Our target is the ribonuclease VapC from the Terrabacteria group, a member of a well-known family of bacterial toxins.

Here is its sequence: MIVLDADVIIAHFDASNVHHERAETLLTREIGEDFGANPLTLAEVLVVPARDNRLETVRTALRELEVQELPFPDDTAVKLAELRAATGLKMPDCCVLLTAEHCAARVASFDDRVIQAAITRNVEALSQ

We start from a 63-residue minibinder: MSFDEFKDLFDDAMDEAFEEWLREFFGGDDDDGDDDDLSDEELNRALIQYMFDAMLEVLAKLQ

The predicted pose of the binder on its target:
């Protein structure tokens, strides 16, 4: 299981994104794995495309990757407070790490802060 | 609007929603002494609602 950060998903579906080729390389290499994202990440990546009438493009990309929705655990509030205190990350990034820890998953992100926090918390991290 | 511009507003809004949720349910206000009666699931659902409401407000401001 690989939990996808929003920046990886955005880079994948937007061919003009500076990280597009990086996302394609990562996702193609890992295509034999299960991909997932939490509900906040999924909403985050859909918002701008929805405004630009490109929602179906992103929904198709998510469907082709078979990205699973990974629900937040019952103790999310406590875990997020602990993660925020330990890492100093913004709340969406805390949500990504919480999901990876709960699912015993690897995290994929292009944000060095997320990668460093994952390493510190013994979560395997994919940055390319 | 670019995703990068949205991301900055989104991150700030999510942090603020988390702090508002903390104040509402754990801020030491004694007239709401019922937060010990709420299940973990109810508290988490409220947090998720706070975050999604904040996302909608960001979208409204960008229109």

The site is mostly helical. It offers hydrophobic side chains, including Leu40, Val47, Met91 and Pro92, charged ones such as Glu44, Arg84 and Lys90, and a loop running from Phe72 to Asp75. The binder meets it with two helices. Every structure and binding effect we discuss is computed rather than measured.

## Candidate 1: Phe3 to Met

Changing Phe3 to Met, in the binder's first helix, is predicted to be neutral. The ring lies against the target's Ile10 and Glu44, while methionine keeps Ile10 and reaches Val45 and Val48. One hydrophobic group seems to stand in for another, and the starting sequence remains our working design.

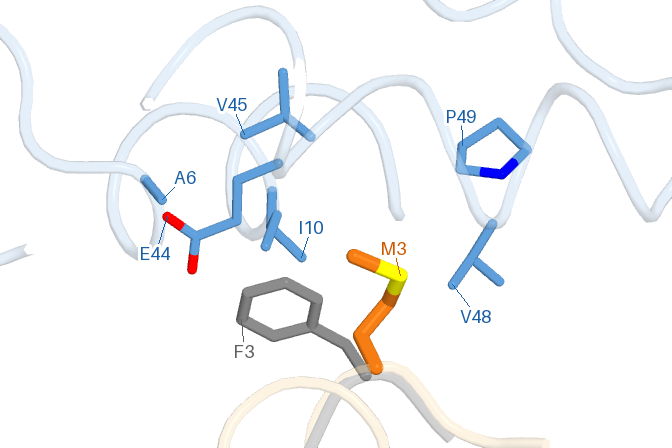
Phe3 to Met, with the old side chain gray, the new one orange, and target residues including Ile10, Glu44 and Val48 blue. Here and below, any dashes link polar atoms that lie close in one sampled model; the discussion ignores those that don't recur across predictions.

## Candidate 2: Asp12 to Trp

Further along that helix, Asp12 to Trp is predicted to leave binding about the same. A salt bridge to the target's Lys90 disappears, and tryptophan finds no lasting partner. The binder's Glu19 gains a bridge to the target's Arg84, which may compensate. We keep aspartate.

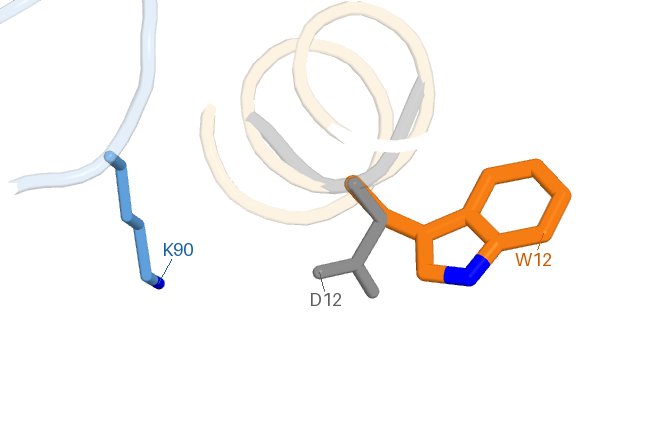
Asp12 to Trp beside the target's Lys90.

## Candidate 3: Phe3 to Lys, Asp11 to Glu

With Phe3 to Lys and Asp11 to Glu, both in the first helix, the design is predicted to bind far worse. It has no reliable placement, so we reason from the old contacts. Lysine would bring charge to the target's hydrophobic Ile10, and a longer acid might increase the repulsion from the target's Glu44. Either could be responsible.

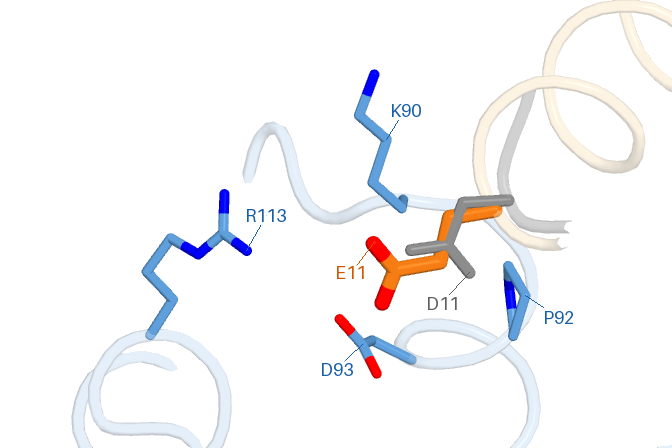
Asp11 to Glu near the target's Lys90, Pro92 and Asp93.

## Candidate 4: Phe10 to Pro, Glu19 to Gly

Pairing Phe10 to Pro with Glu19 to Gly is predicted to be strongly deleterious, and the binder's position becomes uncertain. In the working design, Phe10 covers the target's Leu40, Glu44 and Pro92, while Glu19 only grazes its Arg84. Losing the ring may matter, but proline and glycine also both tend to destabilize helices.

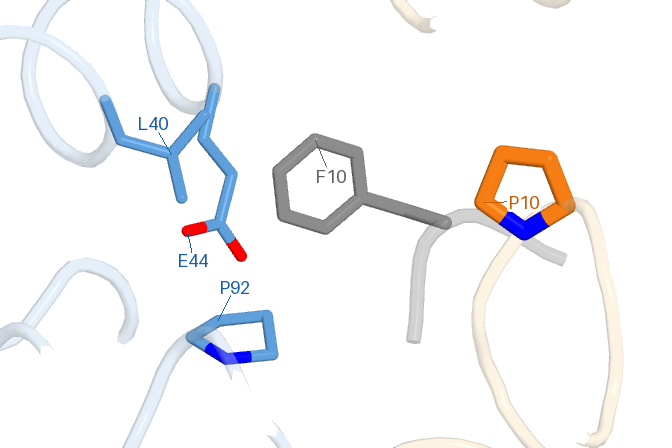
Phe10 to Pro, laid onto the earlier design's pose, with the target's Leu40, Glu44 and Pro92.

## Candidate 5: Phe18 to Tyr, Leu47 to Phe

Phe18 to Tyr and Leu47 to Phe, one in each helix, are together predicted to be neutral. Tyrosine stays on the target's Met91 and hydrogen bonds to the backbone of its Ala81. Position 47 trades the target's Ala77 for Phe72, Leu80 and Cys95. The binder's Asn44 and Phe52 lose contacts, however, perhaps cancelling the gains. Neither change is kept.

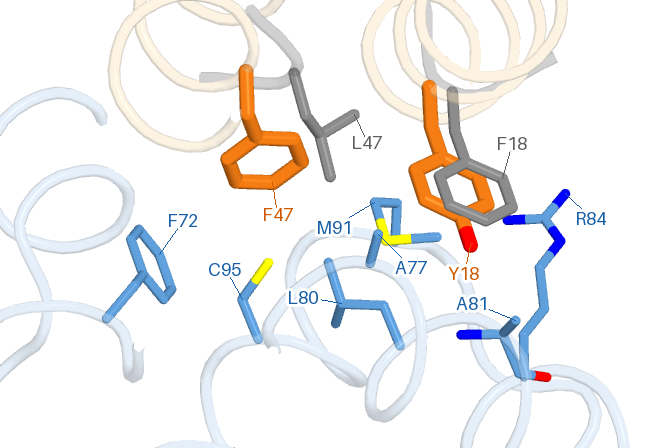
Phe18 to Tyr and Leu47 to Phe among the target's Phe72, Leu80, Ala81 and Met91.

## Candidate 6: Asp15 to Trp, Met55 to Tyr

Next come Asp15 to Trp and Met55 to Tyr, a combination predicted to bind much worse. Asp15, in the first helix, forms salt bridges with the target's Arg84 and Lys90 and a hydrogen bond to its Met91 backbone, a network tryptophan cannot reproduce. Met55, in the second, rests on the target's Ala43 and Val47, where a rigid ring may fit poorly. With no dependable structure, both explanations remain guesses.

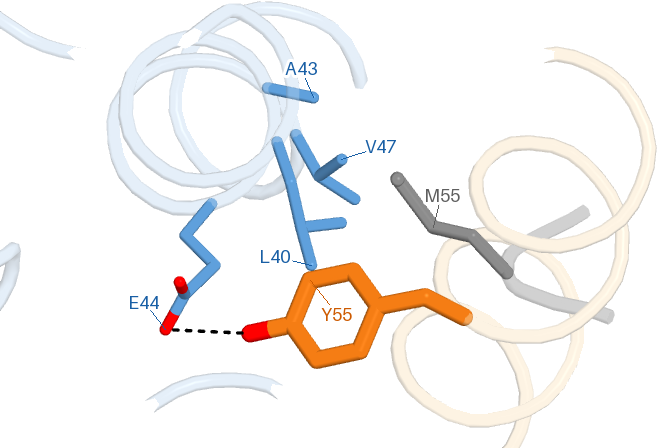
Met55 to Tyr with the target's Leu40, Ala43, Glu44 and Val47.

## Candidate 7: Phe10 to Arg

On its own, Phe10 to Arg is predicted to be deleterious. Arginine forms a salt bridge with the target's Glu44 and still touches Pro92, but gives up Leu40. Meanwhile the binder's Lys7 switches from Glu44 to the target's Asp111. The new charge pair apparently displaces an existing one while sacrificing hydrophobic packing.

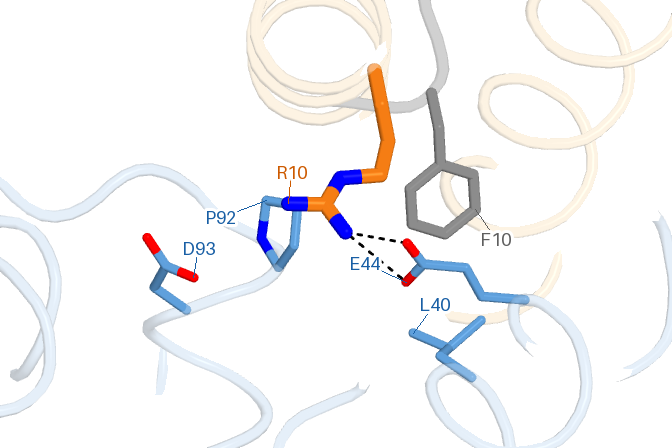
Phe10 to Arg with the target's Leu40, Glu44, Pro92 and Asp93.

## Candidate 8: Asn44 to Asp, Leu59 to Val

In the second helix, Asn44 to Asp and Leu59 to Val give a design predicted to bind better. Position 44 shifts its hydrogen bonds from the target backbone at Pro73, Asp74 and Ala77 to Asp75, Thr76 and Ala77. A target helix begins here, and the exposed amide groups at a helix start generally suit aspartate, which may outweigh the nearby negative charge of Asp75.

Val59 keeps contact with the target's Val47 and Arg51, and its backbone gains a hydrogen bond to that arginine. We cannot divide the credit from this comparison. Both changes enter the working design.

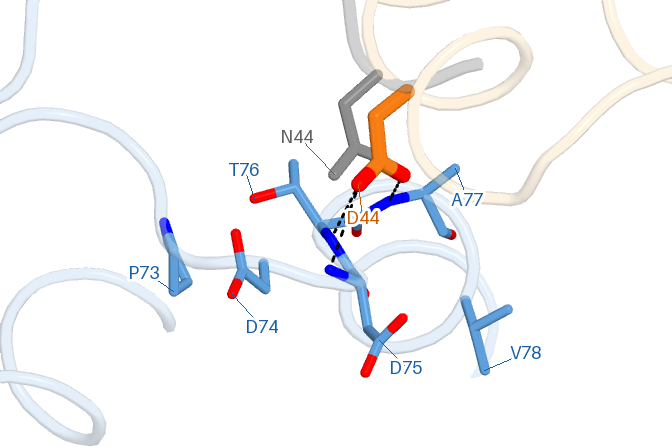
Asn44 to Asp beside the target's Pro73 through Val78.

## Candidate 9: Leu43 to Val

Leu43 to Val, also in the second helix, is predicted to make little difference. Leucine only brushes the target's Ala77, and valine makes no consistent contact, so this position seems peripheral. Leucine stays.

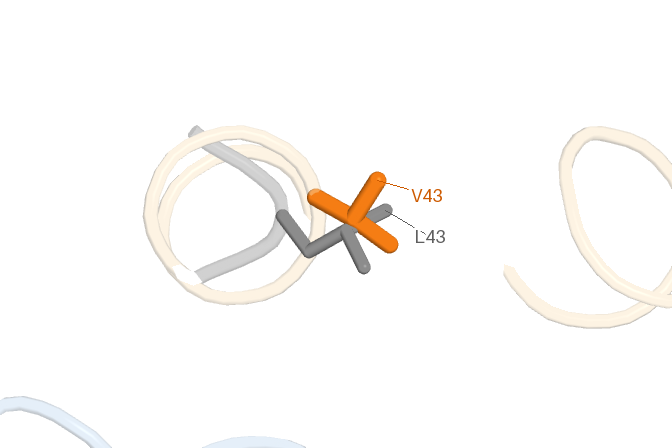
Leu43 to Val, with no target residue close enough to be drawn.

## Candidate 10: Phe3 to Met, Met14 to Phe

Back in the first helix, Phe3 to Met with Met14 to Phe is predicted to be highly deleterious, leaving no trustworthy arrangement to inspect. Met14 fits against the target's Leu40 and Pro92, where a stiff ring could be too bulky. The earlier neutral result for Met3 points suspicion at Phe14, although that change is not tested alone.

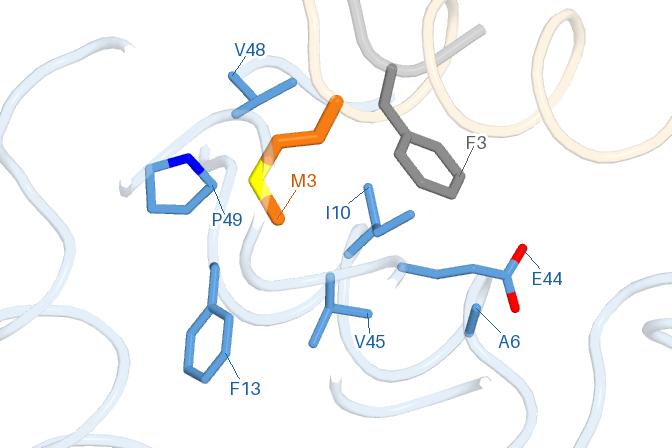
Phe3 to Met near the target's Ile10, Phe13, Glu44 and Val48.

## Candidate 11: Phe3 to Met

Made alone in the current working design, Phe3 to Met is predicted to be neutral. Methionine keeps the target's Ile10 and exchanges Glu44 for Val48. We leave it behind, but it tells us that the previous loss depends on Phe14, by itself or in combination.

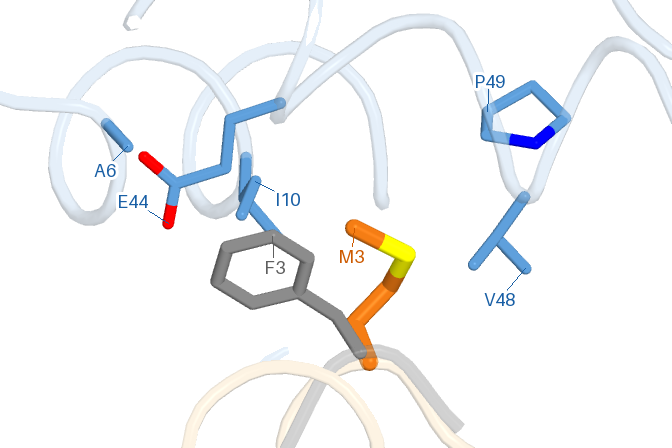
Phe3 to Met with the target's Ala6, Ile10, Glu44 and Val48.

## Candidate 12: Phe3 to Ala

Trimming Phe3 to Ala leaves predicted binding about level. The contacts with the target's Ile10 and Glu44 vanish, and alanine makes no steady replacements. So a side chain can sit at the interface and apparently contribute little. The working design retains phenylalanine.

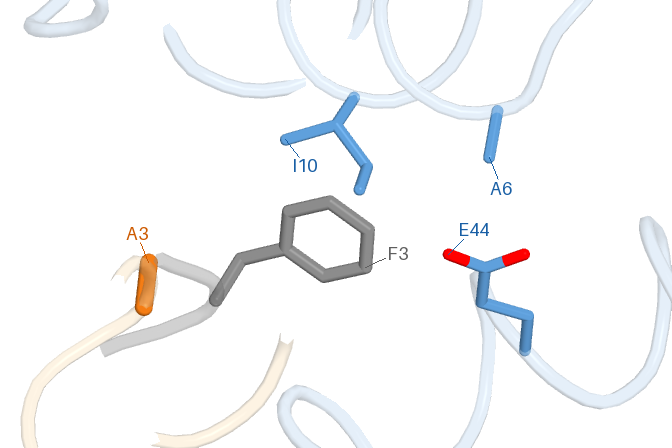
Phe3 to Ala with the target's Ala6, Ile10 and Glu44.

## Candidate 13: Met14 to Ala

Met14 to Ala is predicted to be beneficial. Alanine lets go of the target's Leu40 but still touches Pro92, and other contacts along the first helix rearrange. The binder's Lys7 gains a salt bridge to the target's Asp93, while its Asp11 now lies near Asp93 instead of Glu44. A small side chain may let the helix settle more comfortably, which would also fit the result with Phe14. We carry alanine forward.

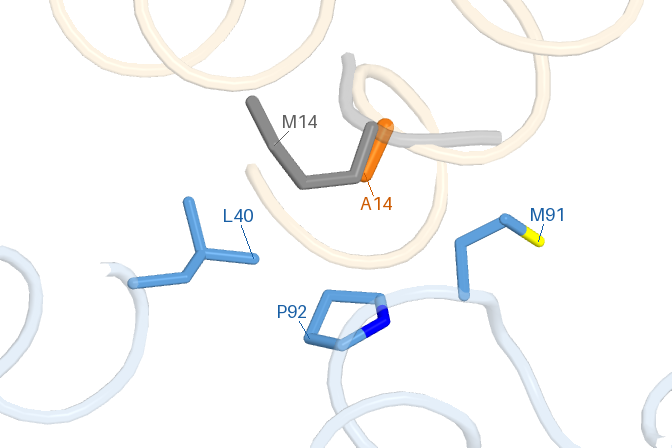
Met14 to Ala with the target's Leu40, Met91 and Pro92.

## Candidate 14: Asp11 to Asn, Met55 to Ala

Combine Asp11 to Asn with Met55 to Ala, and the design is predicted to bind far worse, with no convincing bound structure. By now Met55 spans the target's Leu40, Ala43, Glu44 and Val47, so alanine could leave a cavity. Asparagine removes a charge near both the target's Lys90 and Asp93, with less obvious consequences. Lost packing is a plausible cause, but the two changes are not separated.

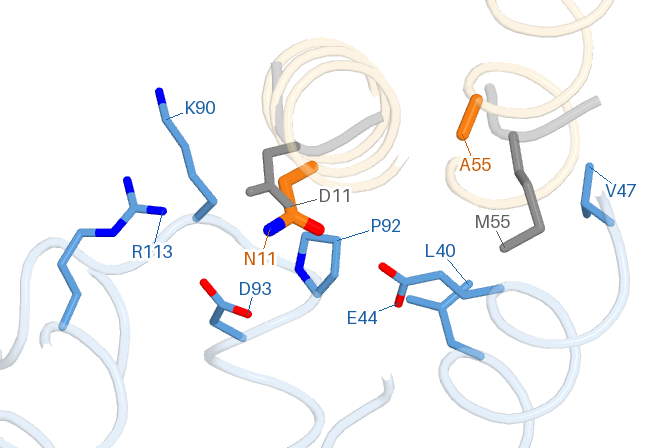
Asp11 to Asn and Met55 to Ala with the target's Leu40, Val47, Lys90 and Asp93.

## Candidate 15: Phe18 to Thr

For Phe18 to Thr, the predicted effect is neutral. The ring touches the target's Ala81, Arg84 and Met91, whereas threonine reaches only Met91. The contacts do not explain why this costs so little, though every side chain seen here keeps Met91. We stay with phenylalanine.

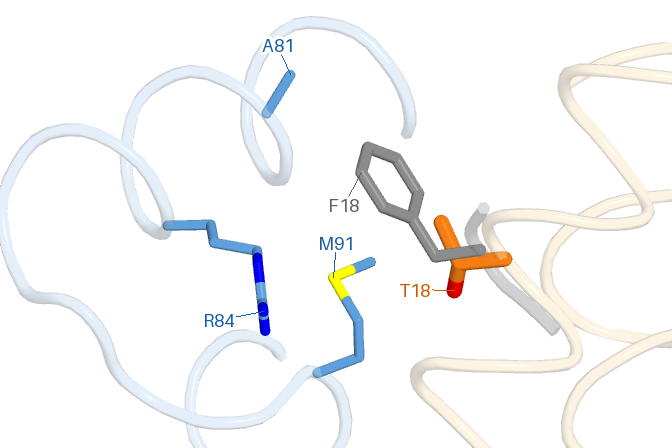
Phe18 to Thr with the target's Ala81, Arg84 and Met91.

## Candidate 16: Val59 to Leu

Val59 to Leu restores the original residue and is predicted to bind about equally well. Leucine loses packing against the target's Arg51, yet keeps the backbone hydrogen bond to it and the contact with Val47. This suggests that Asn44 to Asp supplies most of the gain in candidate 8. Valine remains.

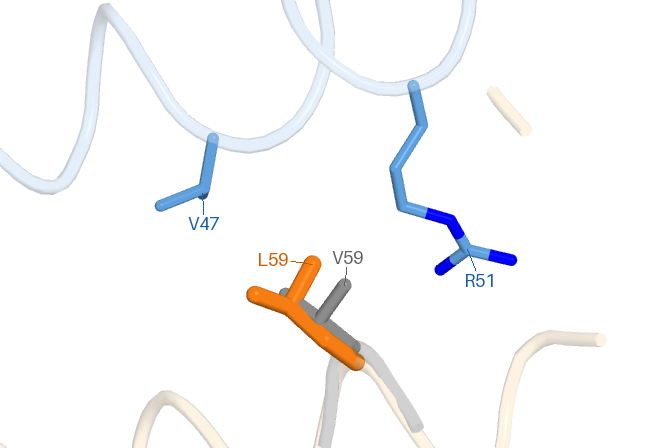
Val59 to Leu with the target's Val47 and Arg51.

## The resulting design

The best design overall is candidate 13, which carries Met14 to Ala, Asn44 to Asp and Leu59 to Val. It is predicted to bind far better than the start, with a confidently modelled interface.

Its sequence is: MSFDEFKDLFDDAADEAFEEWLREFFGGDDDDGDDDDLSDEELDRALIQYMFDAMLEVVAKLQ

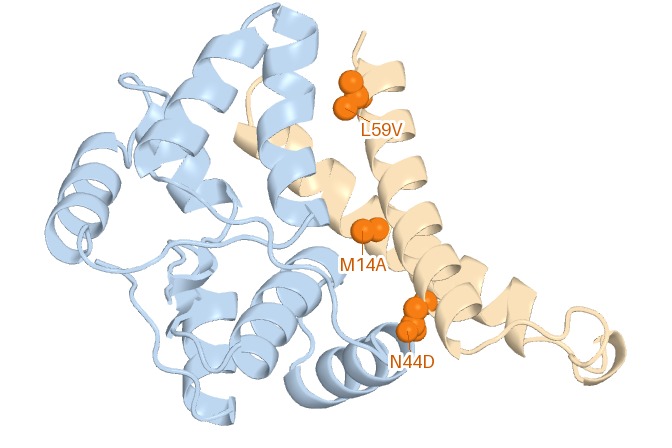
The final complex, with the target pale blue, the binder pale orange, and side chains that differ from the start as orange spheres.

So what does this target want? The predictions favor a hydrophobic center, with the binder's Phe10 over the target's Leu40 and Pro92 and a small residue at position 14 alongside it. On the second helix, they favor aspartate at 44, bonding to the target backbone from Asp75 to Ala77. Flexible, hydrophobic Met55 looks worth preserving, as does acidic Asp15 facing the target's Arg84 and Lys90, although the evidence for both comes from paired changes.

Binder positions 3, 12, 18, 43 and 59 each tolerate at least one alternative. The predictions argue against arginine in place of the ring at 10 and, less directly, against bulk at 14, lysine at 3 together with glutamate at 11, and helix-breaking residues in the first helix.